The binder, a nanobody, covered a patch of helices, strands and loops on the heme ABC exporter ATP-binding protein CcmA, where charged side chains lay beside small nonpolar ones. Structures and binding changes were all computed, and none was measured in the lab.

Target sequence: MPRIGQESVAPSPAVPLTPHPSSSASSTDAPPRSHVAVARSVDVRIGRTRVLAGLDFTVAPGEVVGVTGPNGSGKSTLLRVLATLRRPAAGSLEILGRSWPHVSTPEVRRRIVLVGHDPGLHPDLTLAENLELVAALSGESSSSARCALADVGLAAAADRPAGACSEGMRRRSGLARALLCRPQLLLLDEPHASLDVASRPLVAGIADRVTARGGAVVVVTHDVEGANGHLDRVLTLQGGRLTAEARG

Starting nanobody: QVKLEESGGGSVQTGGSLRLTCAASGRTSSLQSMGWFRQAPGKEREFVSGINLSDGSTGYADSVKGRFTISRDNAKNTVDLQMNSLKPEDTAIYYCAARPKANLRPAGNRLDYWGQGTQVTVSS

Folding the sequences together gives this model.
């Protein structure tokens, strides 16, 4: 796959026009994939600062991409662009085959989940009640809400009001929401930062479920080692552009 | 390593049905998911359907929802794609793909296994 920050934001191993196999055991002839998200030459300004500056980005179905960089490099801004919560000042964005303005419709946004620092819970409802509302809006059963809470280790707290839950519990509830929404594009802002070591596999498990359905996952993190081996590739955001990192 | 073999392709008329099978052999316990992609002549490969091997959850591209069903046979280590109500735009080479578990992949590299592909042709 070509590297972000150069003209090669999309994978380039284009398959030759002949469909006949040249090697029965090789995967090097695999056809190029369509994309879940494509950003081309995207600019975003905040005040006088060009936070994203001609940014190129792609993510394919079944892919988990990590984005790293120092605090203030624009990682959260990139996630907000991909979530359609910030329209670029210039360039183009395509999510699930749609561009602005159609990319910001409820039909597209329903397929995107951003798990950030604010879980979006109603503090007077229990965790179960919060997730039952999410389940209903997503066409899932109310029993799926409790299963999702159990999957993130919150079964015992399910009947506790969200406002009485710890910050860590509320953040895990955001991961449970992602399980219920079944997104095609999952955006994770520092998802390991609030998790103990034993709970870090939760993020990988959620990413695996999304990618198995043909979805894509973008993980913003300052700690690539803490993200463990679930990332397919890592990009560094610096100077408002993405560059690929070799890991090894 | 894992080897994937597709079968079940062929030609049908519009409205017909086909069943594709992907047989996995080798280190199949290392797999997280399996699925199907397709590529029509002159087009990019697109996702069709997938299944998570640990919890059985499935996903479908919008263009095939309601017409295609993916399933797994654990005893045979196969994944099937039942394709109903076929249309000429479903004409493509169909590839089986499998994704290894995250903890079994090299850091920063993506490893996927692909079959050779099987032709599906839907005539009007």
């Amino acid at each position: 796959m070509p590297r972000i920050g150069q003209e090669s934001v999309a994978p380039s191993p284009a398959v030759p026009l002949t469909p006949h196999p040249s090697s029965s055991a090789s995967s090097t002839d695999a056809p190029p994939r369509s994309h879940v998200a494509v950003a081309r030459s995207v600019d975003v300004r905040i005040g006088r600062t060009r936070v994203l500056a001609g940014l190129d980005f792609t993510v394919a179905p079944g892919e988990v991409v990590g984005v790293t960089g120092p605090n203030g490099s624009g990682k959260s801004t990139l996630l907000r662009v991909l979530a359609t919560l910030r329209r670029p000042a210039a360039g183009s964005l395509e999510i699930l085959g749609r561009s602005w303005p159609h990319v910001s419709t409820p039909e597209v946004r329903r397929r995107i989940v951003l798990v950030g620092h604010d879980p979006g819970l109603h503090p007077d409802l229990t965790l179960a009640e919060n997730l039952e509302l999410v389940a209903a809006l997503s066409g899932e059963s109310s029993s799926s809400a409790r299963c999702a809470l159990a999957d993130v280790g919150l079964a015992a707290a399910a009947d506790r009001p969200a406002g009485a839950c710890s910050e860590g519990m509320r953040r895990r509830s955001g991961l449970a929401r992602a399980l219920l929404c079944r997104p095609q594009l999952l955006l994770l802002d520092e998802p390991h930062a609030s998790l103990d070591v034993a709970s870090r596999p939760l993020v990988a498990g959620i990413a695996d479920r999304v990618t198995a359905r043909g979805g894509a996952v973008v993980v913003v993190t300052h700690d690539v080692e803490g993200a463990n081996g679930h990332l397919d590739r890592v990009l560094t955001l610096q100077g408002g552009r993405l560059t690929a990192e070799a890991r090894g | 390593q894992v080897k994937l073999e597709e079968s079940g392709g062929g030609s049908v008329q519009t409205g017909g049905s086909l069943r594709l099978t992907c047989a996995a052999s080798g280190r199949t316990s290392s797999l997280q998911s399996m699925g199907w992609f397709r590529q029509a002549p002159g087009k990019e490969r697109e996702f069709v359907s997938g299944i998570n091997l640990s919890d059985g959850s499935t996903g479908y591209a919008d263009s095939v929802k309601g017409r295609f069903t993916i399933s797994r046979d654990n005893a045979k280590n196969t994944v099937d794609l039942q394709m109903n109500s076929l249309k000429p735009e479903d004409t493509a080479i169909y590839y089986c793909a499998a994704r290894p578990k995250a903890n079994l992949r090299p850091a920063g590299n993506r490893l996927d296994y692909w079959g050779q592909g099987t032709q599906v042709t839907v005539s009007s």

Numbering runs sequentially along each chain, without an antibody scheme. Initially, the binder's CDR3 residue Arg99 bonded to the target's Gly62 backbone and Asp232. Binder Asp55 and Asp62 paired with target Arg209 and Arg111, while framework Phe47 rested against target Arg213 and Gly214. Every edit was to the binder, and each trial was compared with the working design, the best so far.

## Trial 1

Under the variant with glycine 50 to serine, isoleucine 51 to leucine, arginine 99 to tyrosine and arginine 105 to lysine, interaction was predicted to be strongly disfavoured. No reliable pose emerged. Tyrosine could not reproduce Arg99's salt bridge to target Asp232, a plausible cause, since the other edited residues had only grazed the target.

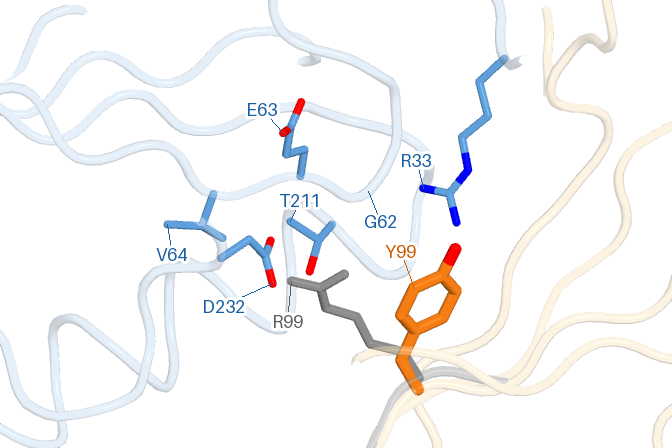
Arginine 99 to tyrosine, overlaid on the earlier pose near Gly62 and Asp232, with the old side chain gray, the new orange and target residues blue. Dashes in these pictures mark polar contacts in a single prediction; the description keeps to bonds found in a majority of the models.

## Trial 2

Due to alanine 102 to serine and aspartate 112 to tyrosine, the modelled interaction was reinforced. Ser102 lay against target His230, as alanine had, while Tyr112 reached target Gly62, perhaps because a ring offered more packing surface. The pose shifted, and binder Arg99 gained a hydrogen bond to target Thr211. Both edits entered the working design.

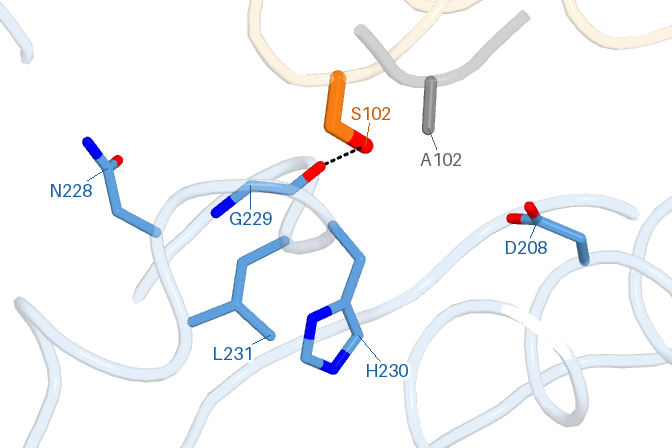
Alanine 102 to serine, near target Asp208 and His230.

## Trial 3

The predicted consequence of arginine 99 to threonine and serine 102 to leucine was greatly weakened binding. The complex could not be placed reliably. Short, neutral threonine was probably unable to span the target's Gly62, Thr211 and Asp232 as arginine had, though leucine's share was unresolved.

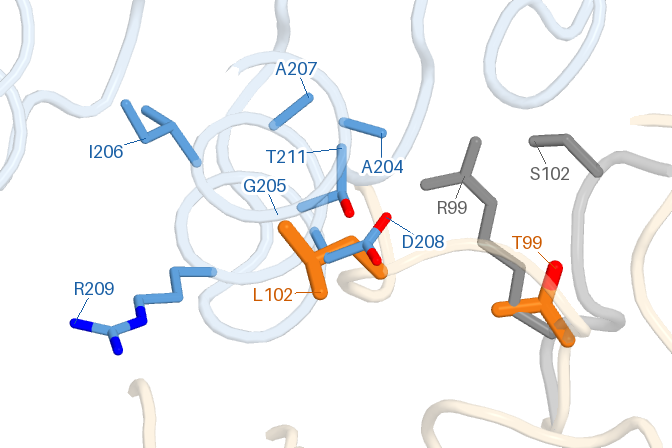
Arginine 99 to threonine and serine 102 to leucine, overlaid on the earlier pose near target Ala204, Asp208 and Thr211.

## Trial 4

Glycine 50 to asparagine with aspartate 55 to glutamate was expected to weaken binding sharply. No dependable pose resulted. Gly50, in CDR2, had skimmed target Ala212, where a side chain may have lacked room. Glutamate kept the charge that paired with target Arg209, but its length could have misplaced it.

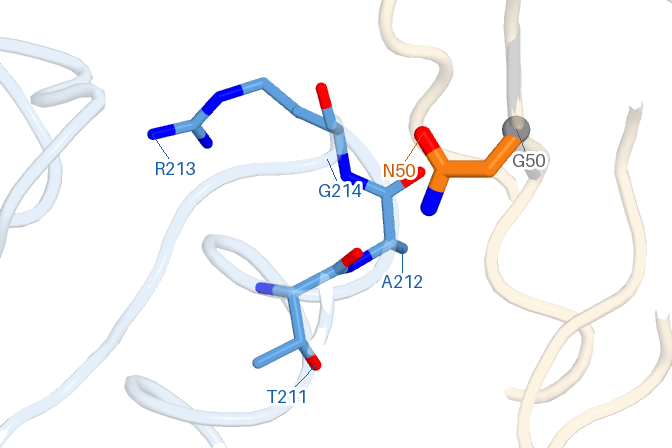
Glycine 50 to asparagine, overlaid on the earlier pose near target Ala212 and Arg213.

## Trial 5

With serine 102 to lysine and tyrosine 112 to histidine, the computed interaction was heavily disfavoured. The pose became uncertain. Lysine may have brought unwelcome charge beside target His230, or the smaller histidine may have covered target Gly62 poorly.

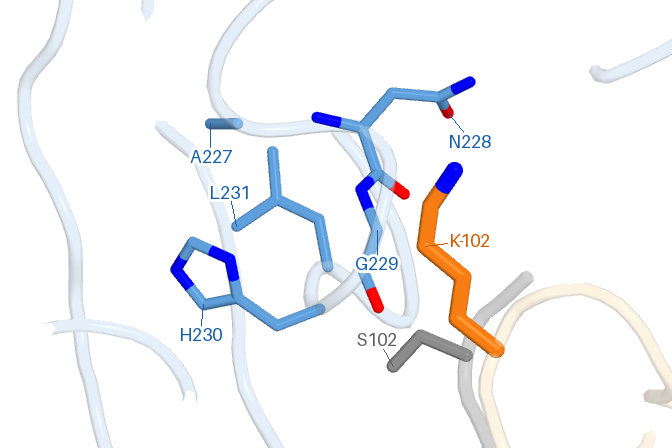
Serine 102 to lysine, overlaid on the earlier pose near target Gly229, His230 and Leu231.

## Trial 6

Due to threonine 58 to tyrosine and leucine 111 to phenylalanine, the predicted interaction was undermined. Position 58 kept its backbone hydrogen bond to target Arg182. Leu111 had nestled against the target's Gly62, Glu63 and Asp232, whereas Phe111 made no lasting contact, suggesting that a flat ring fitted poorly. Binder Arg99 also lost target Thr211 as the pose shifted.

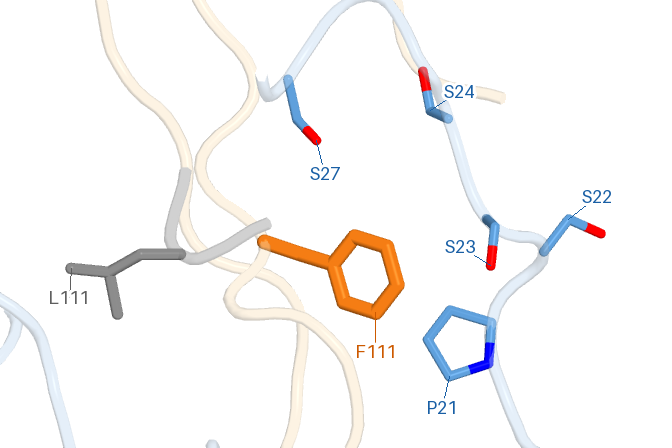
Leucine 111 to phenylalanine, with the old binder overlaid on the new pose, near target Pro21, Ser22 and Ser23.

## Trial 7

The modelled consequence of serine 57 to aspartate and threonine 58 to alanine was greatly strengthened binding. Ser57 had made no consistent contact, but Asp57 formed salt bridges with target Arg182 and Arg213. This charge pairing probably drove the gain, although it was not tested alone. Ala58 retained the backbone bond, and a shifted pose added framework contacts with target Pro32, Arg33 and Pro61. Both edits were kept.

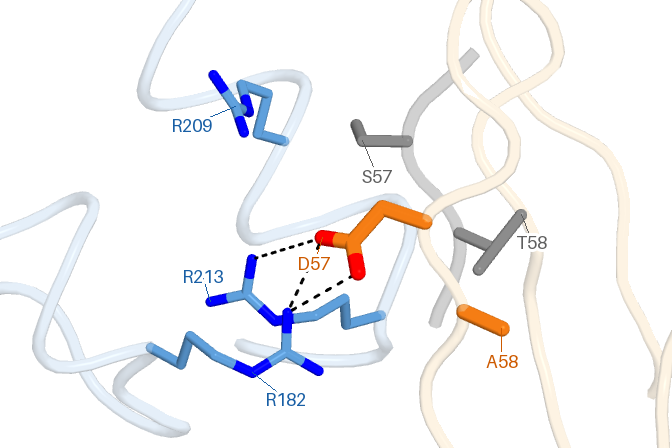
Serine 57 to aspartate and threonine 58 to alanine, near target Arg182, Arg209 and Arg213.

## Trial 8

Glycine 108 to proline with asparagine 109 to tyrosine was expected to weaken binding. Position 108 stayed clear of the target, and Tyr109 gained packing against target Asp232. However, binder Arg105 lost its contacts with target Gly229 and His230. Rigid proline may have reshaped CDR3 at a cost the new contact could not repay.

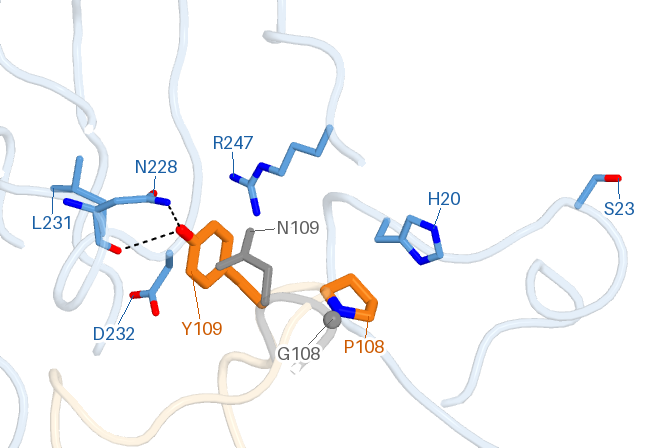
Glycine 108 to proline and asparagine 109 to tyrosine, near target Leu231, Asp232 and Arg247.

## Trial 9

Under serine 102 to leucine, asparagine 103 to glutamate, proline 106 to arginine and asparagine 109 to aspartate, interaction was predicted to be favoured. Ser102 had touched the target's Asp208 and His230. Leu102 packed among target Val64, Ala204, His230 and Leu231, a largely nonpolar setting, and hydrogen-bonded to Asp208 through backbone. The other three edited residues made little or no contact, so leucine was the likeliest contributor, which also cast suspicion on Thr99 in trial 3.

In the shifted pose, binder Arg99 lost its hydrogen bond to target Thr211 but gained a salt bridge to target Asp208. All four edits joined the working design.

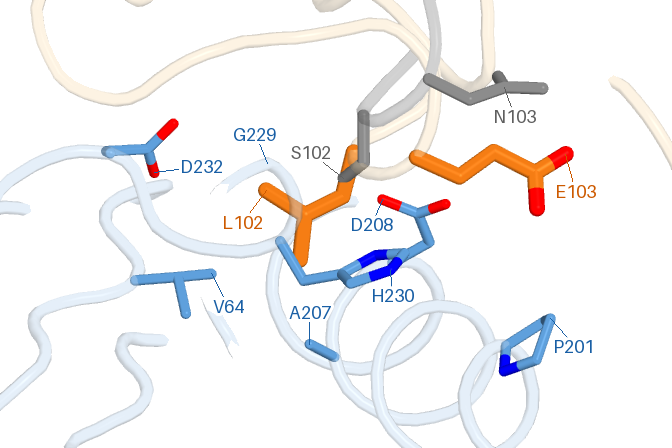
Serine 102 to leucine and asparagine 103 to glutamate, near target Val64, Asp208 and His230.

## Trial 10

Due to isoleucine 51 to valine, glycine 59 to alanine, lysine 101 to glycine and leucine 111 to glutamine, the computed interaction was severely undermined. No trustworthy pose remained. Polar glutamine may have spoiled Leu111's packing against target Gly62, Glu63 and Asp232, though the other, lightly touching positions could also have mattered.

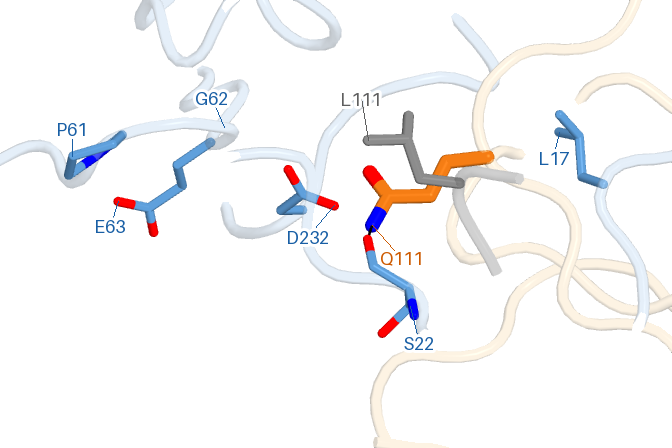
Leucine 111 to glutamine, near target Gly62, Glu63 and Asp232.

## Trial 11

The predicted consequence of isoleucine 51 to valine and glutamate 103 to serine was essentially preserved binding. Before and after, these positions only brushed the target, at Ala212 and around His230 respectively. Valine was therefore an unlikely sole cause of the previous loss. Neither edit was kept.

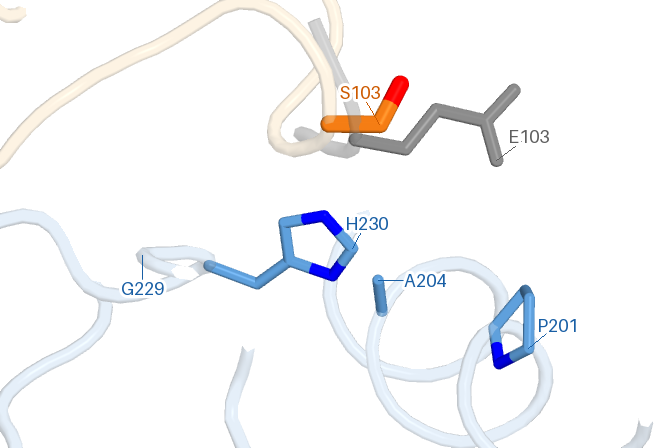
Glutamate 103 to serine, near target Gly229 and His230.

## Trial 12

Glycine 59 to alanine with glycine 108 to serine was expected to weaken binding greatly. The pose could not be settled. Gly59 had grazed target Arg213, and Gly108 had by now acquired a backbone hydrogen bond with target Asp232. Either position may have needed glycine's small size or backbone freedom.

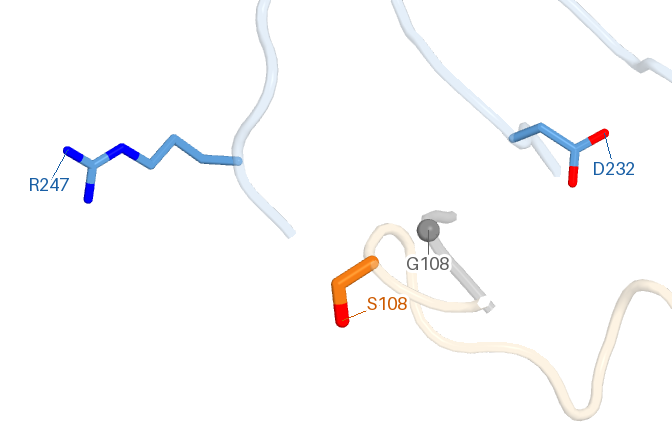
Glycine 108 to serine, near target Asp232 and Arg247.

## Trial 13

With asparagine 52 to histidine and arginine 99 to threonine, the modelled interaction was strongly disfavoured. No convincing pose appeared. Histidine may have crowded target Ala212, where Asn52 had packed. More tellingly, threonine removed the charge that had bridged target Asp208 and Asp232.

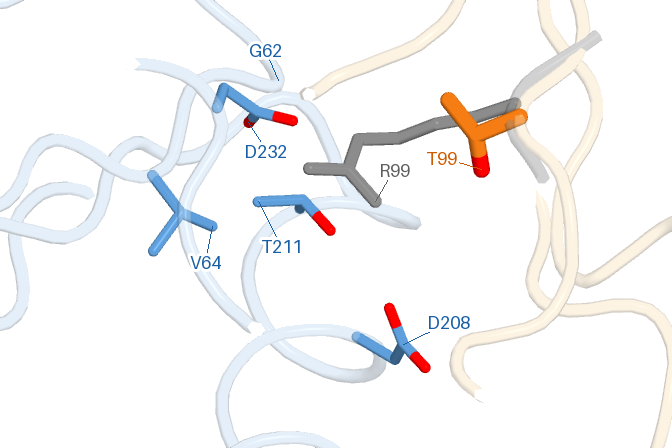
Arginine 99 to threonine, overlaid on the earlier pose near target Gly62, Asp208 and Asp232.

## Trial 14

Due to isoleucine 51 to proline and leucine 111 to histidine, the predicted interaction was badly undermined. The binder adopted a different pose. Pro51 lost the light touch on target Ala212, and His111 kept only target Asp232 among leucine's partners. Proline may have distorted CDR2, or histidine may have fitted poorly.

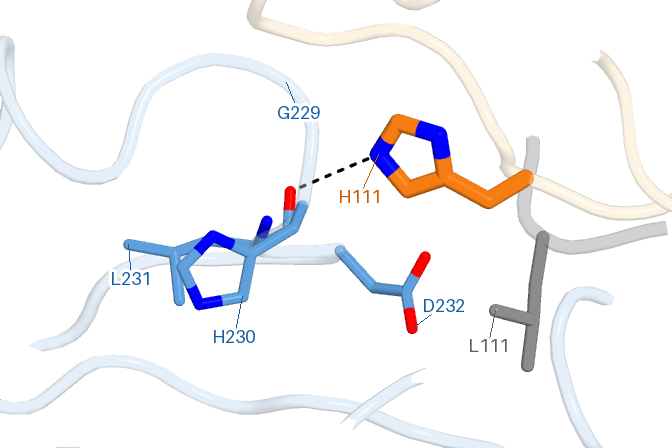
Leucine 111 to histidine, with the old binder overlaid on the new pose, near target His230, Leu231 and Asp232.

## Trial 15

The computed consequence of glycine 50 to lysine, alanine 58 to leucine, arginine 105 to serine and glycine 108 to valine was much weaker binding. No stable placement was found. Serine could not maintain Arg105's salt bridge to target Asp232, and the other edits added bulk near target Ala212, Arg182 and Asp232. Any of these could have contributed.

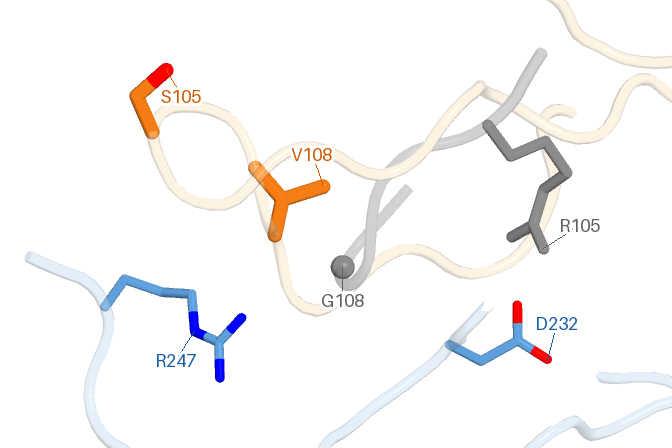
Arginine 105 to serine and glycine 108 to valine, near target Asp232 and Arg247.

## What the predictions favoured

The best design came from trial 9, with a confidently modelled interface and much stronger predicted binding than the start. It carried Asp57, Ala58, Leu102, Glu103, Arg106, Asp109 and Tyr112.

Final nanobody: QVKLEESGGGSVQTGGSLRLTCAASGRTSSLQSMGWFRQAPGKEREFVSGINLSDGDAGYADSVKGRFTISRDNAKNTVDLQMNSLKPEDTAIYYCAARPKLELRRAGDRLYYWGQGTQVTVSS

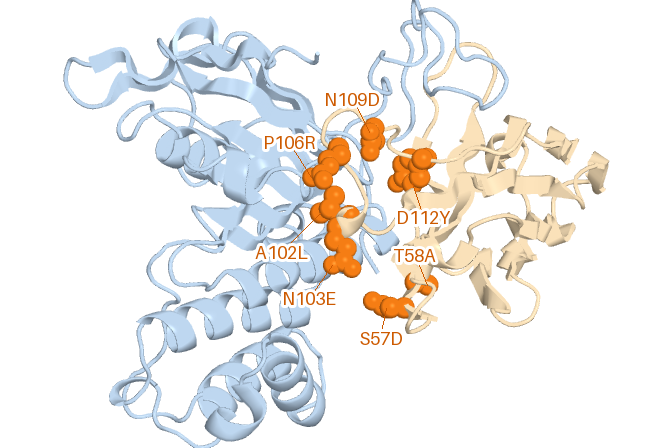
The whole final complex, with the target pale blue, the binder pale orange and side chains differing from the start as orange spheres.

The predictions favoured complementary charges: binder Arg99 between target Asp208 and Asp232, binder Arg105 also at Asp232, and binder Asp57 between target Arg182 and Arg213. They favoured leucine at binder position 102, against target Val64, Ala204, His230 and Leu231, and at 111, against target Gly62 and Glu63. Framework Phe37, Phe47 and Asp62 added support, though they were never varied.

Binder positions 51 and 103 tolerated valine and serine. Every variant that replaced Arg99, Arg105 or Leu111, or added a side chain at Gly50, Gly59 or Gly108, had weaker predicted binding. Those edits always came with others, so individual blame remained an inference, but the predictions favoured avoiding them.